The starting design was a nanobody (VHH) of 113 residues, set against a helix, a loop and neighbouring strands of the bacterial UPF0102 protein UV26_C0029G0009. None of these binders was made or assayed, and all structures and binding effects are predictions.

Target sequence: MSTPIKKTGAEGEKIAERYLLSRGYKILKRNWFCYAGELDIVAFKHKLIFVEVKTLSRKVGEDPSVMLTRRKRLKWYHTSNYFLLRHWLLGADWRYDFVGVIKDGEKYLLKHYKNISIP

Starting nanobody: QVQLVESGGGLVQPGRSLRLSCAASGYSGDIDSVAWYRQAPGKQRELVASIFLTIVKNYADSVKGRFTISRDNGKNTVYLQMNSLKPEDTAVYYCNVDKLGYWGQGTQVTVSS

Co-folded model of the target and the binder:
Amino acid sequence: MSTPIKKTGAEGEKIAERYLLSRGYKILKRNWFCYAGELDIVAFKHKLIFVEVKTLSRKVGEDPSVMLTRRKRLKWYHTSNYFLLRHWLLGADWRYDFVGVIKDGEKYLLKHYKNISIP
Amino acid sequence: QVQLVESGGGLVQPGRSLRLSCAASGYSGDIDSVAWYRQAPGKQRELVASIFLTIVKNYADSVKGRFTISRDNGKNTVYLQMNSLKPEDTAVYYCNVDKLGYWGQGTQVTVSS
């Protein structure tokens, strides 16, 4: 039996994935995990893109850093670097994107923050 | 019980081509990444090329434009097409998958007049 929180997060990730596909991204991995943490979406468009997805109840300003604590950003940094190391990808180009999926009643709005600073 | 078998090596003249194959068996899941390494006598093993899924490929500078890594869809077989071979490409070539901690016997490539 899944919890309401898990259902909402999974729906948000599917919405983000559909958005990315519609914008010409390829989805390489979903919910990849290792000892250091989890990567929500690993995508590709000209370079590797690590995408963190968060479902929000209300719009949060233009600064995505308020949605990720320093500890979470460091964990994301370490997890993504382990991914790069394990797959011979340290020589590739990569970036970090954040996708906020904003729940507004029964509808969802999406905001894509590209190339954010991580850690 | 994963086994790696490299093949396709040989003796060729400079400027010719060879196609290496890496077959992996006994792997219980999907292989995400594969790399080719080479080792010349008295030298350290060096990374030549890598591929993640079928899309993200990387090459050592010394082989860019001459070598192409690829993999067979739905199979655990990876290829290295080596064109415009040079004497400095002479080495034993090894494949590795998902950073496994062991190696196969390799396949010898010798480029000589």

Numbering runs sequentially along each chain, without an antibody scheme. The binder's Ser33, Ala35, Tyr37, Leu47, Ser50, Asn96 and Lys99 surrounded target Trp88, with Tyr37 hydrogen bonding to that residue and Ser50 to its backbone. In CDR2, Phe52 lay against target Leu28, Lys29, Phe83, His87 and Leu89, while Leu53, Ile55 and Val56 together covered target Leu28, Phe44 and Leu89. Binder Asp32 formed a salt bridge with target Lys29, and in CDR3, Asp98 and Lys99 hydrogen bonded to target Arg86 and Leu85, respectively.

The first mutant carried Ser33Ala in CDR1, and its predicted affinity was higher than that of the starting design. Alanine rested against target His87 and Trp88 just as serine had. The contacts therefore did not explain the gain, although shedding a hydroxyl may have made the side chain easier to bury beside these rings. This mutant became the running best.

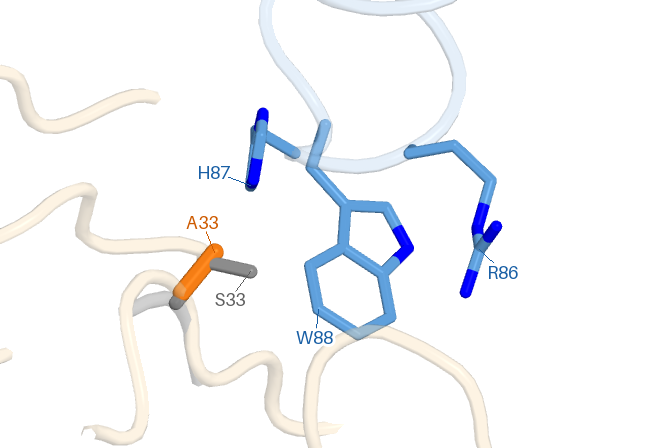
Ser33Ala beside target Arg86, His87 and Trp88, with the old side chain in gray, the new one in orange and the target's residues in blue. Each close-up shows one of several predicted models, with close polar atoms joined by dashes; the text follows the consensus of the predictions, so the two can differ.

The CDR2 swap Ile55Val left predicted affinity about the same. Isoleucine had leaned on target Phe44, and valine kept that contact while also meeting Leu28. Either branched hydrocarbon appeared to suit these nonpolar strand residues, and the running best kept Ile55.

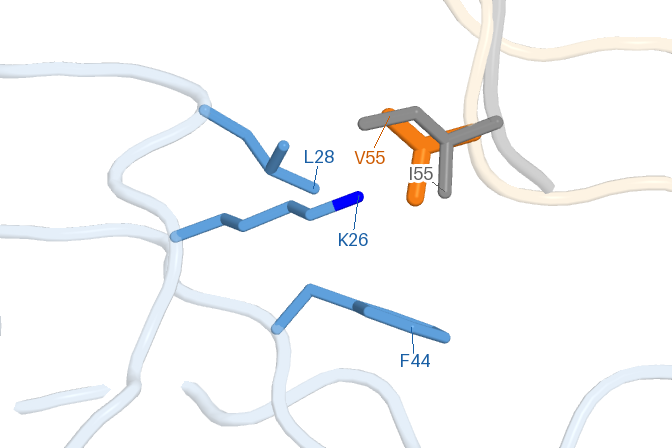
Ile55Val with target Lys26, Leu28 and Phe44.

With Lys99Arg in CDR3, predicted affinity was essentially unchanged. In the running best, the lysine's only steady partner was target Arg86. Arginine kept the positive charge, lay along Leu85, Arg86 and Trp88, and hydrogen bonded to the Leu85 backbone. The added contacts brought no clear benefit, so the swap was set aside.

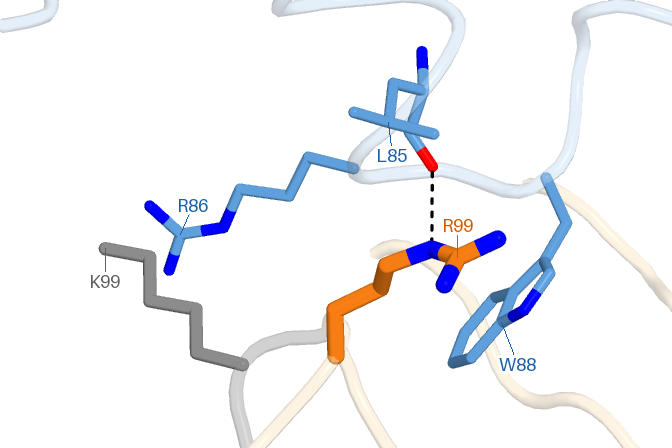
Lys99Arg near target Leu85, Arg86 and Trp88.

When Asn58Val was introduced into CDR2, predicted affinity increased greatly. The polar asparagine had only grazed the target loop at Trp88, Leu89, Gly91 and Ala92, whereas valine settled against Leu89, Gly91 and Ala92. A compact hydrophobic side chain probably matched this nonpolar stretch better than an amide did. Binder Lys99 also regained its hydrogen bond to the backbone of target Leu85. Ser33Ala/Asn58Val became the running best.

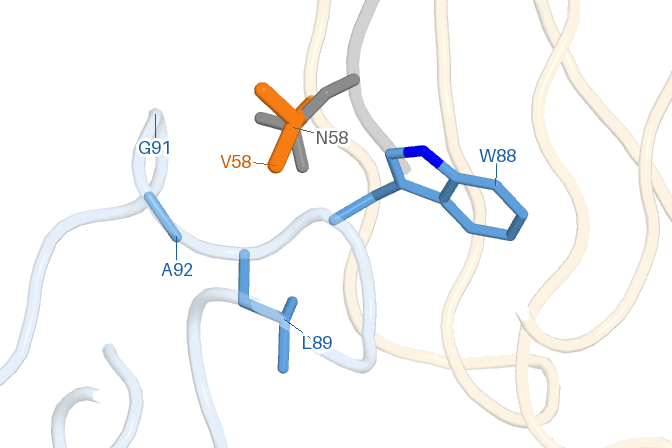
Asn58Val alongside target Trp88, Leu89, Gly91 and Ala92.

Val56Tyr, also in CDR2, was expected to reduce affinity sharply. Valine had sat against target Phe44 and Leu89, and tyrosine kept both while extending to Ala92. However, binder Val58 lost its contacts with target Leu89, Gly91 and Ala92. The large ring seemed to take up space at its neighbour's expense, and Val56 was retained.

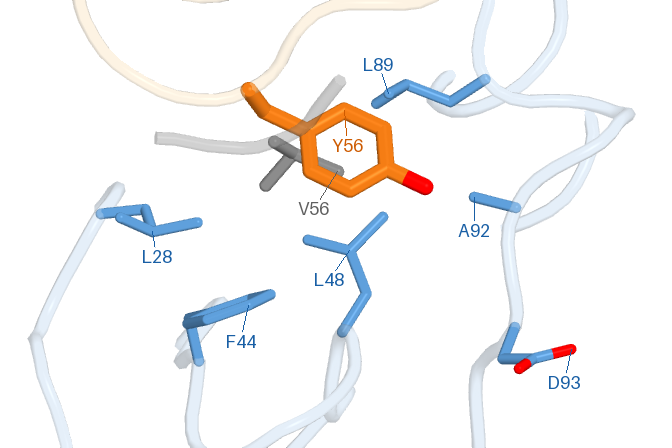
Val56Tyr among target Leu28, Phe44, Leu48, Leu89, Ala92 and Asp93.

The CDR1 mutant Val34Leu had about the same predicted affinity as the running best. Valine and leucine each made only glancing contact with target Trp88, so the extra carbon presumably had little to act on at the interface. The swap was not carried forward.

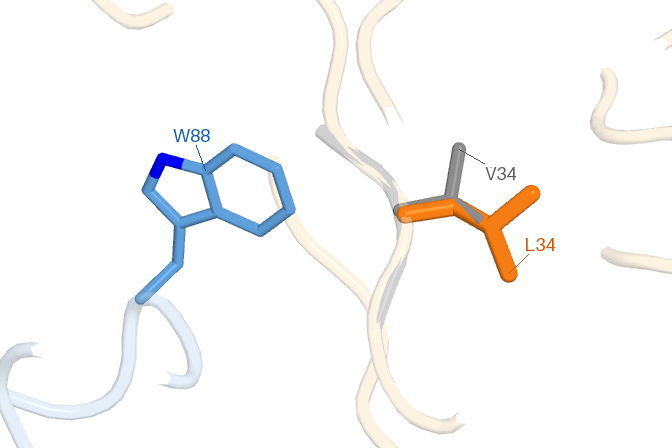
Val34Leu and target Trp88.

Asp98Trp in CDR3 made no appreciable difference to predicted affinity. In the running best, the aspartate merely brushed target Trp88, while the new indole lay against Leu85 and Arg86 of the target helix. Meanwhile, binder Asn96 lost contact with Trp88, and binder Lys99 lost both its bond to the Leu85 backbone and its contact with Arg86. Gains and losses may have cancelled, and Asp98 stayed.

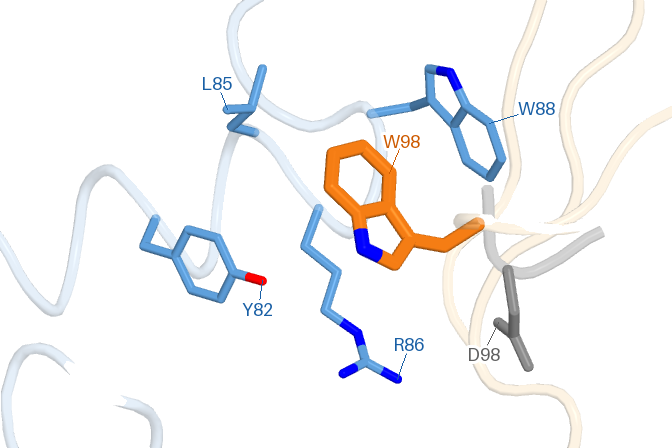
Asp98Trp with target Tyr82, Leu85, Arg86 and Trp88.

Predicted affinity held steady with Ala35Pro in CDR1. Like alanine, proline touched target Trp88, and its ring was apparently compact enough to be tolerated. Binder Asn96 again parted from Trp88, and binder Lys99 from target Leu85 and Arg86, which suggested that these CDR3 contacts contributed little. The running best kept alanine.

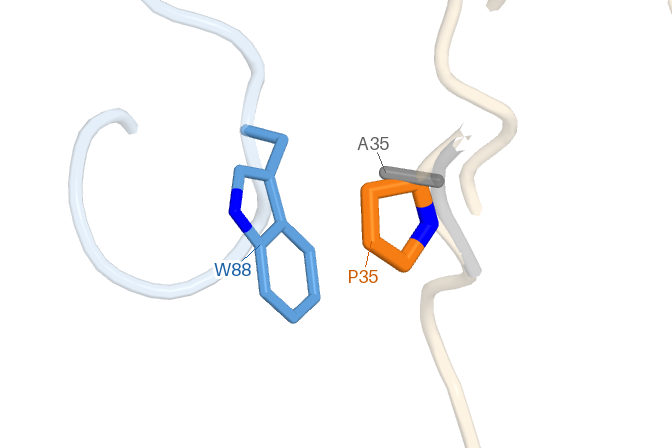
Ala35Pro next to target Trp88.

For Asp32Asn in CDR1, predicted affinity was little changed. The salt bridge to target Lys29 became a hydrogen bond from the neutral amide. A polar partner for the lysine thus seemed to serve as well as a charged one, and Asp32 remained in place.

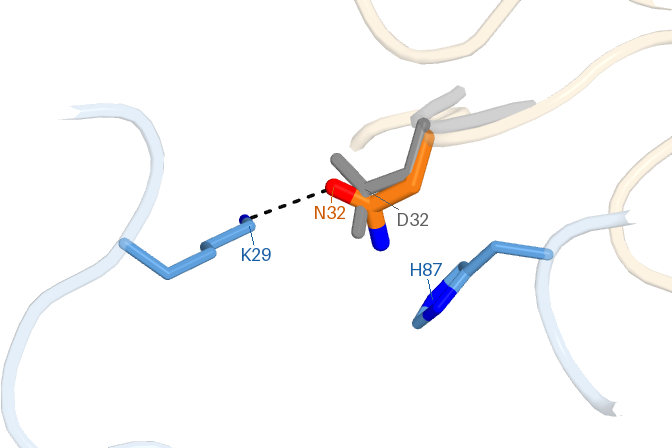
Asp32Asn near target Lys29 and His87.

The reversion Ala33Ser was not expected to alter affinity noticeably. Serine occupied the same place as alanine, against target His87 and Trp88. The earlier advantage of alanine was therefore not evident once binder Val58 was present, a difference that the contacts did not explain. The value of a swap can depend on the sequence around it. Ala33 was kept.

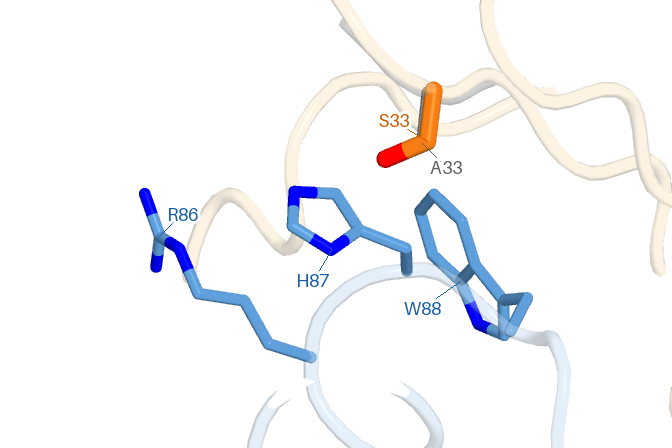
Ala33Ser beside target Arg86, His87 and Trp88.

Asn96Leu in CDR3 gave a predicted affinity similar to that of the running best. Leucine took over the asparagine's contact with target Trp88. Nearby, binder Asp98 picked up target His87, while binder Lys99 lost its contact with Trp88 and its bond to the Leu85 backbone. Replacing an amide with a hydrocarbon offered no net advantage here, and the swap was dropped.

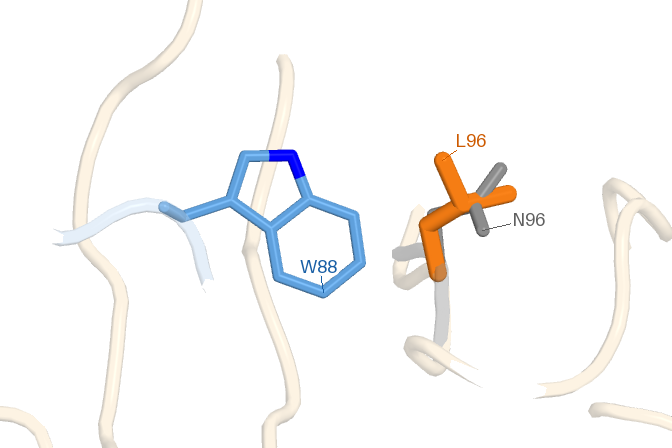
Asn96Leu with target Trp88.

With Ala35Trp in CDR1, predicted affinity decreased steeply. The new tryptophan still touched target Trp88, but the binder's Ala33, Ser50 and Asn96 no longer packed against it. Since alanine and proline had both been accommodated, size was the likely problem: the bulky indole probably intruded on the space that the target's own indole needed. Ala35 was retained.

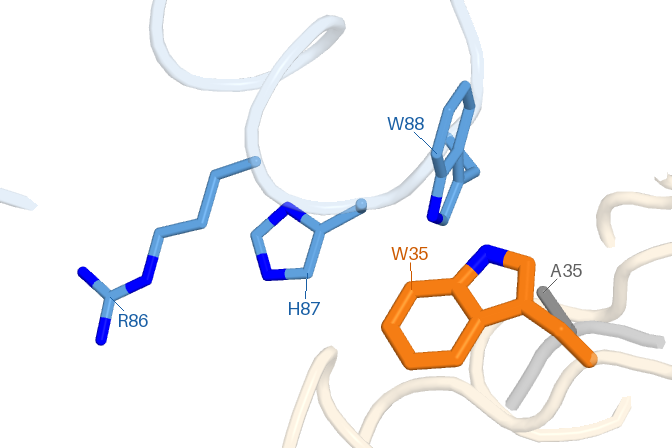
Ala35Trp alongside target Arg86, His87 and Trp88.

The CDR2 mutant Ile55Gly had a far lower predicted affinity. Isoleucine had covered target Phe44, but the mutant could not be placed reliably on the target, so its contacts were unknown. Given that valine had been tolerated, glycine may have removed a needed hydrophobic surface or made the loop too flexible. The swap was discarded.

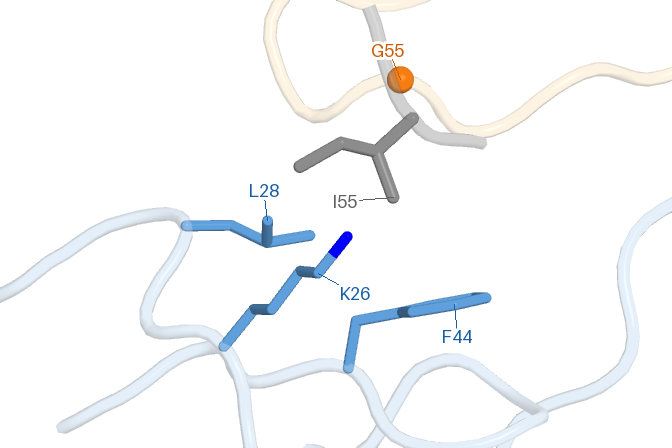
Ile55Gly laid onto the earlier design's pose, with target Lys26, Leu28 and Phe44.

Ser50Arg in CDR2 was expected to reduce affinity greatly. The small serine had nestled against target Trp88 and hydrogen bonded to its backbone. No trustworthy binding arrangement emerged for the arginine mutant, but a long, charged side chain would plausibly be hard to fit so close to the target loop. Ser50 stayed.

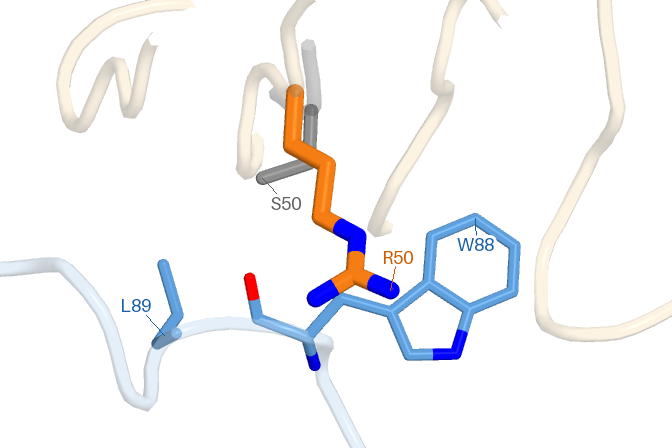
Ser50Arg with target Trp88 and Leu89.

After the CDR1 swap Ile31Phe, predicted affinity remained about where it was. Neither isoleucine nor phenylalanine made lasting contact with the target, so the aromatic ring apparently added nothing to the interface. The running best was unchanged.

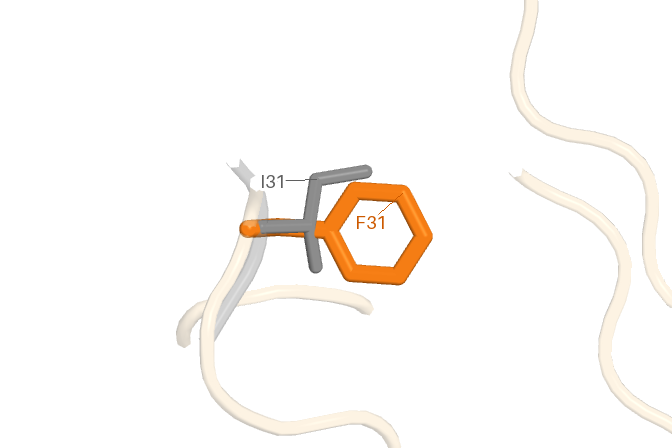
Ile31Phe, with no target residue close enough to be drawn.

Predicted affinity decreased with Val56Leu in CDR2. Leucine preserved the valine's contacts with target Phe44 and Leu89 and reached Leu48 as well, but binder Val58 lost touch with Leu89. This resembled a milder form of the tyrosine result, and suggested that added bulk at position 56 interfered with packing at position 58. Valine was kept.

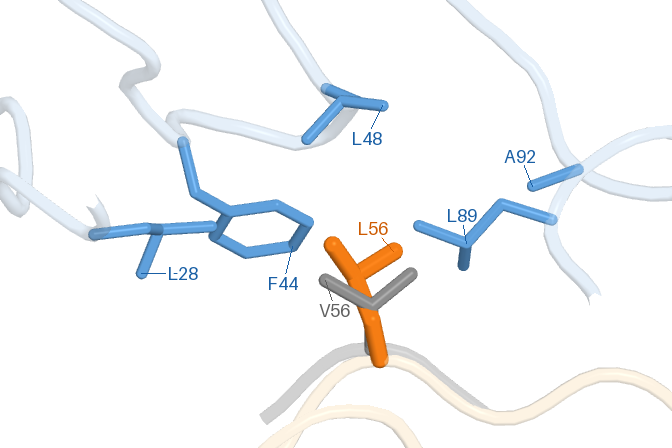
Val56Leu among target Leu28, Phe44, Leu48, Leu89 and Ala92.

For Ser50His, predicted affinity was much lower. Histidine maintained both the contact with target Trp88 and the hydrogen bond to its backbone. Elsewhere, however, binder Val58 came away from target Leu89, Gly91 and Ala92, while binder Ile55 gained target Lys26. The larger side chain may have shifted CDR2 across the surface, consistent with a size limit that arginine had also exceeded. The swap was rejected.

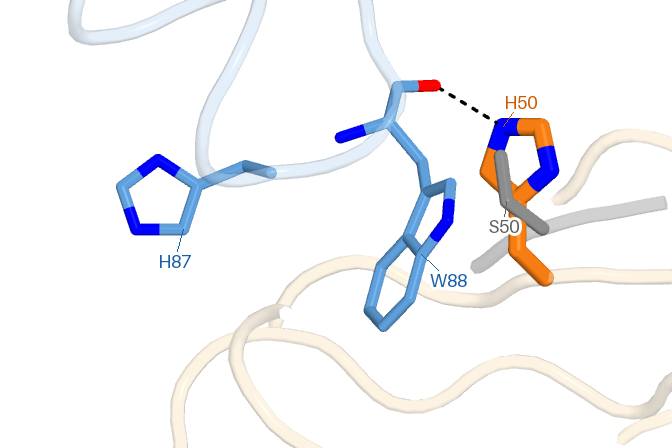
Ser50His next to target His87 and Trp88.

Leu53Tyr in CDR2 was expected to reduce affinity. Tyrosine met target Leu28 as leucine had, but binder Val58 lost target Leu89, and binder Ile55 gained target Lys26. The bigger, more polar side chain perhaps nudged the loop out of its earlier fit. Leu53 was retained.

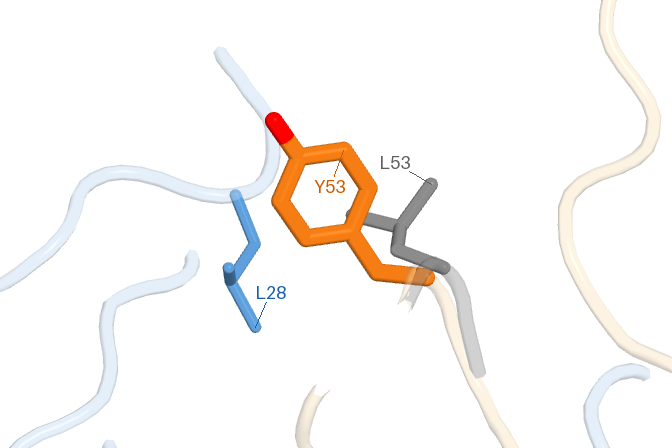
Leu53Tyr and target Leu28.

The best design overall was Ser33Ala/Asn58Val. Its predicted affinity was far higher than that of the starting nanobody, and its interface was modelled with confidence.

Final nanobody: QVQLVESGGGLVQPGRSLRLSCAASGYSGDIDAVAWYRQAPGKQRELVASIFLTIVKVYADSVKGRFTISRDNGKNTVYLQMNSLKPEDTAVYYCNVDKLGYWGQGTQVTVSS

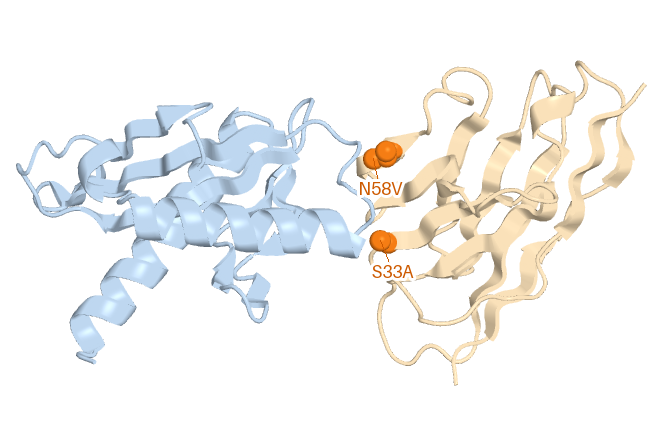
The whole final complex, with the target in pale blue, the binder in pale orange and the side chains changed by Ser33Ala/Asn58Val as orange spheres.

Taken together, the predictions favored a binder that left room for target Trp88 and covered the nonpolar surface beside it with compact side chains. Around Trp88, this meant alanine at binder position 35, with proline tolerated, and a small hydrogen bonding serine at 50. Alanine was favored at 33 initially, although serine did about as well once Val58 was present. The binder's Tyr37, Leu47 and Phe52 also lined the interface, but were never varied.

The largest predicted gain came from valine at binder position 58, against target Leu89, Gly91 and Ala92. Beside it, the predictions favored valine at 56 against target Phe44 and Leu89, isoleucine or valine at 55 against Phe44, and leucine at 53 against Leu28. Either aspartate or asparagine at 32 served target Lys29, and the swaps tried at binder positions 31, 34, 96, 98 and 99 made little difference. The choices to avoid were bulky residues at 35 and 50, glycine at 55, and larger side chains at 53 and 56. In particular, a new contact was never predicted to make up for pulling Val58 away from the target loop.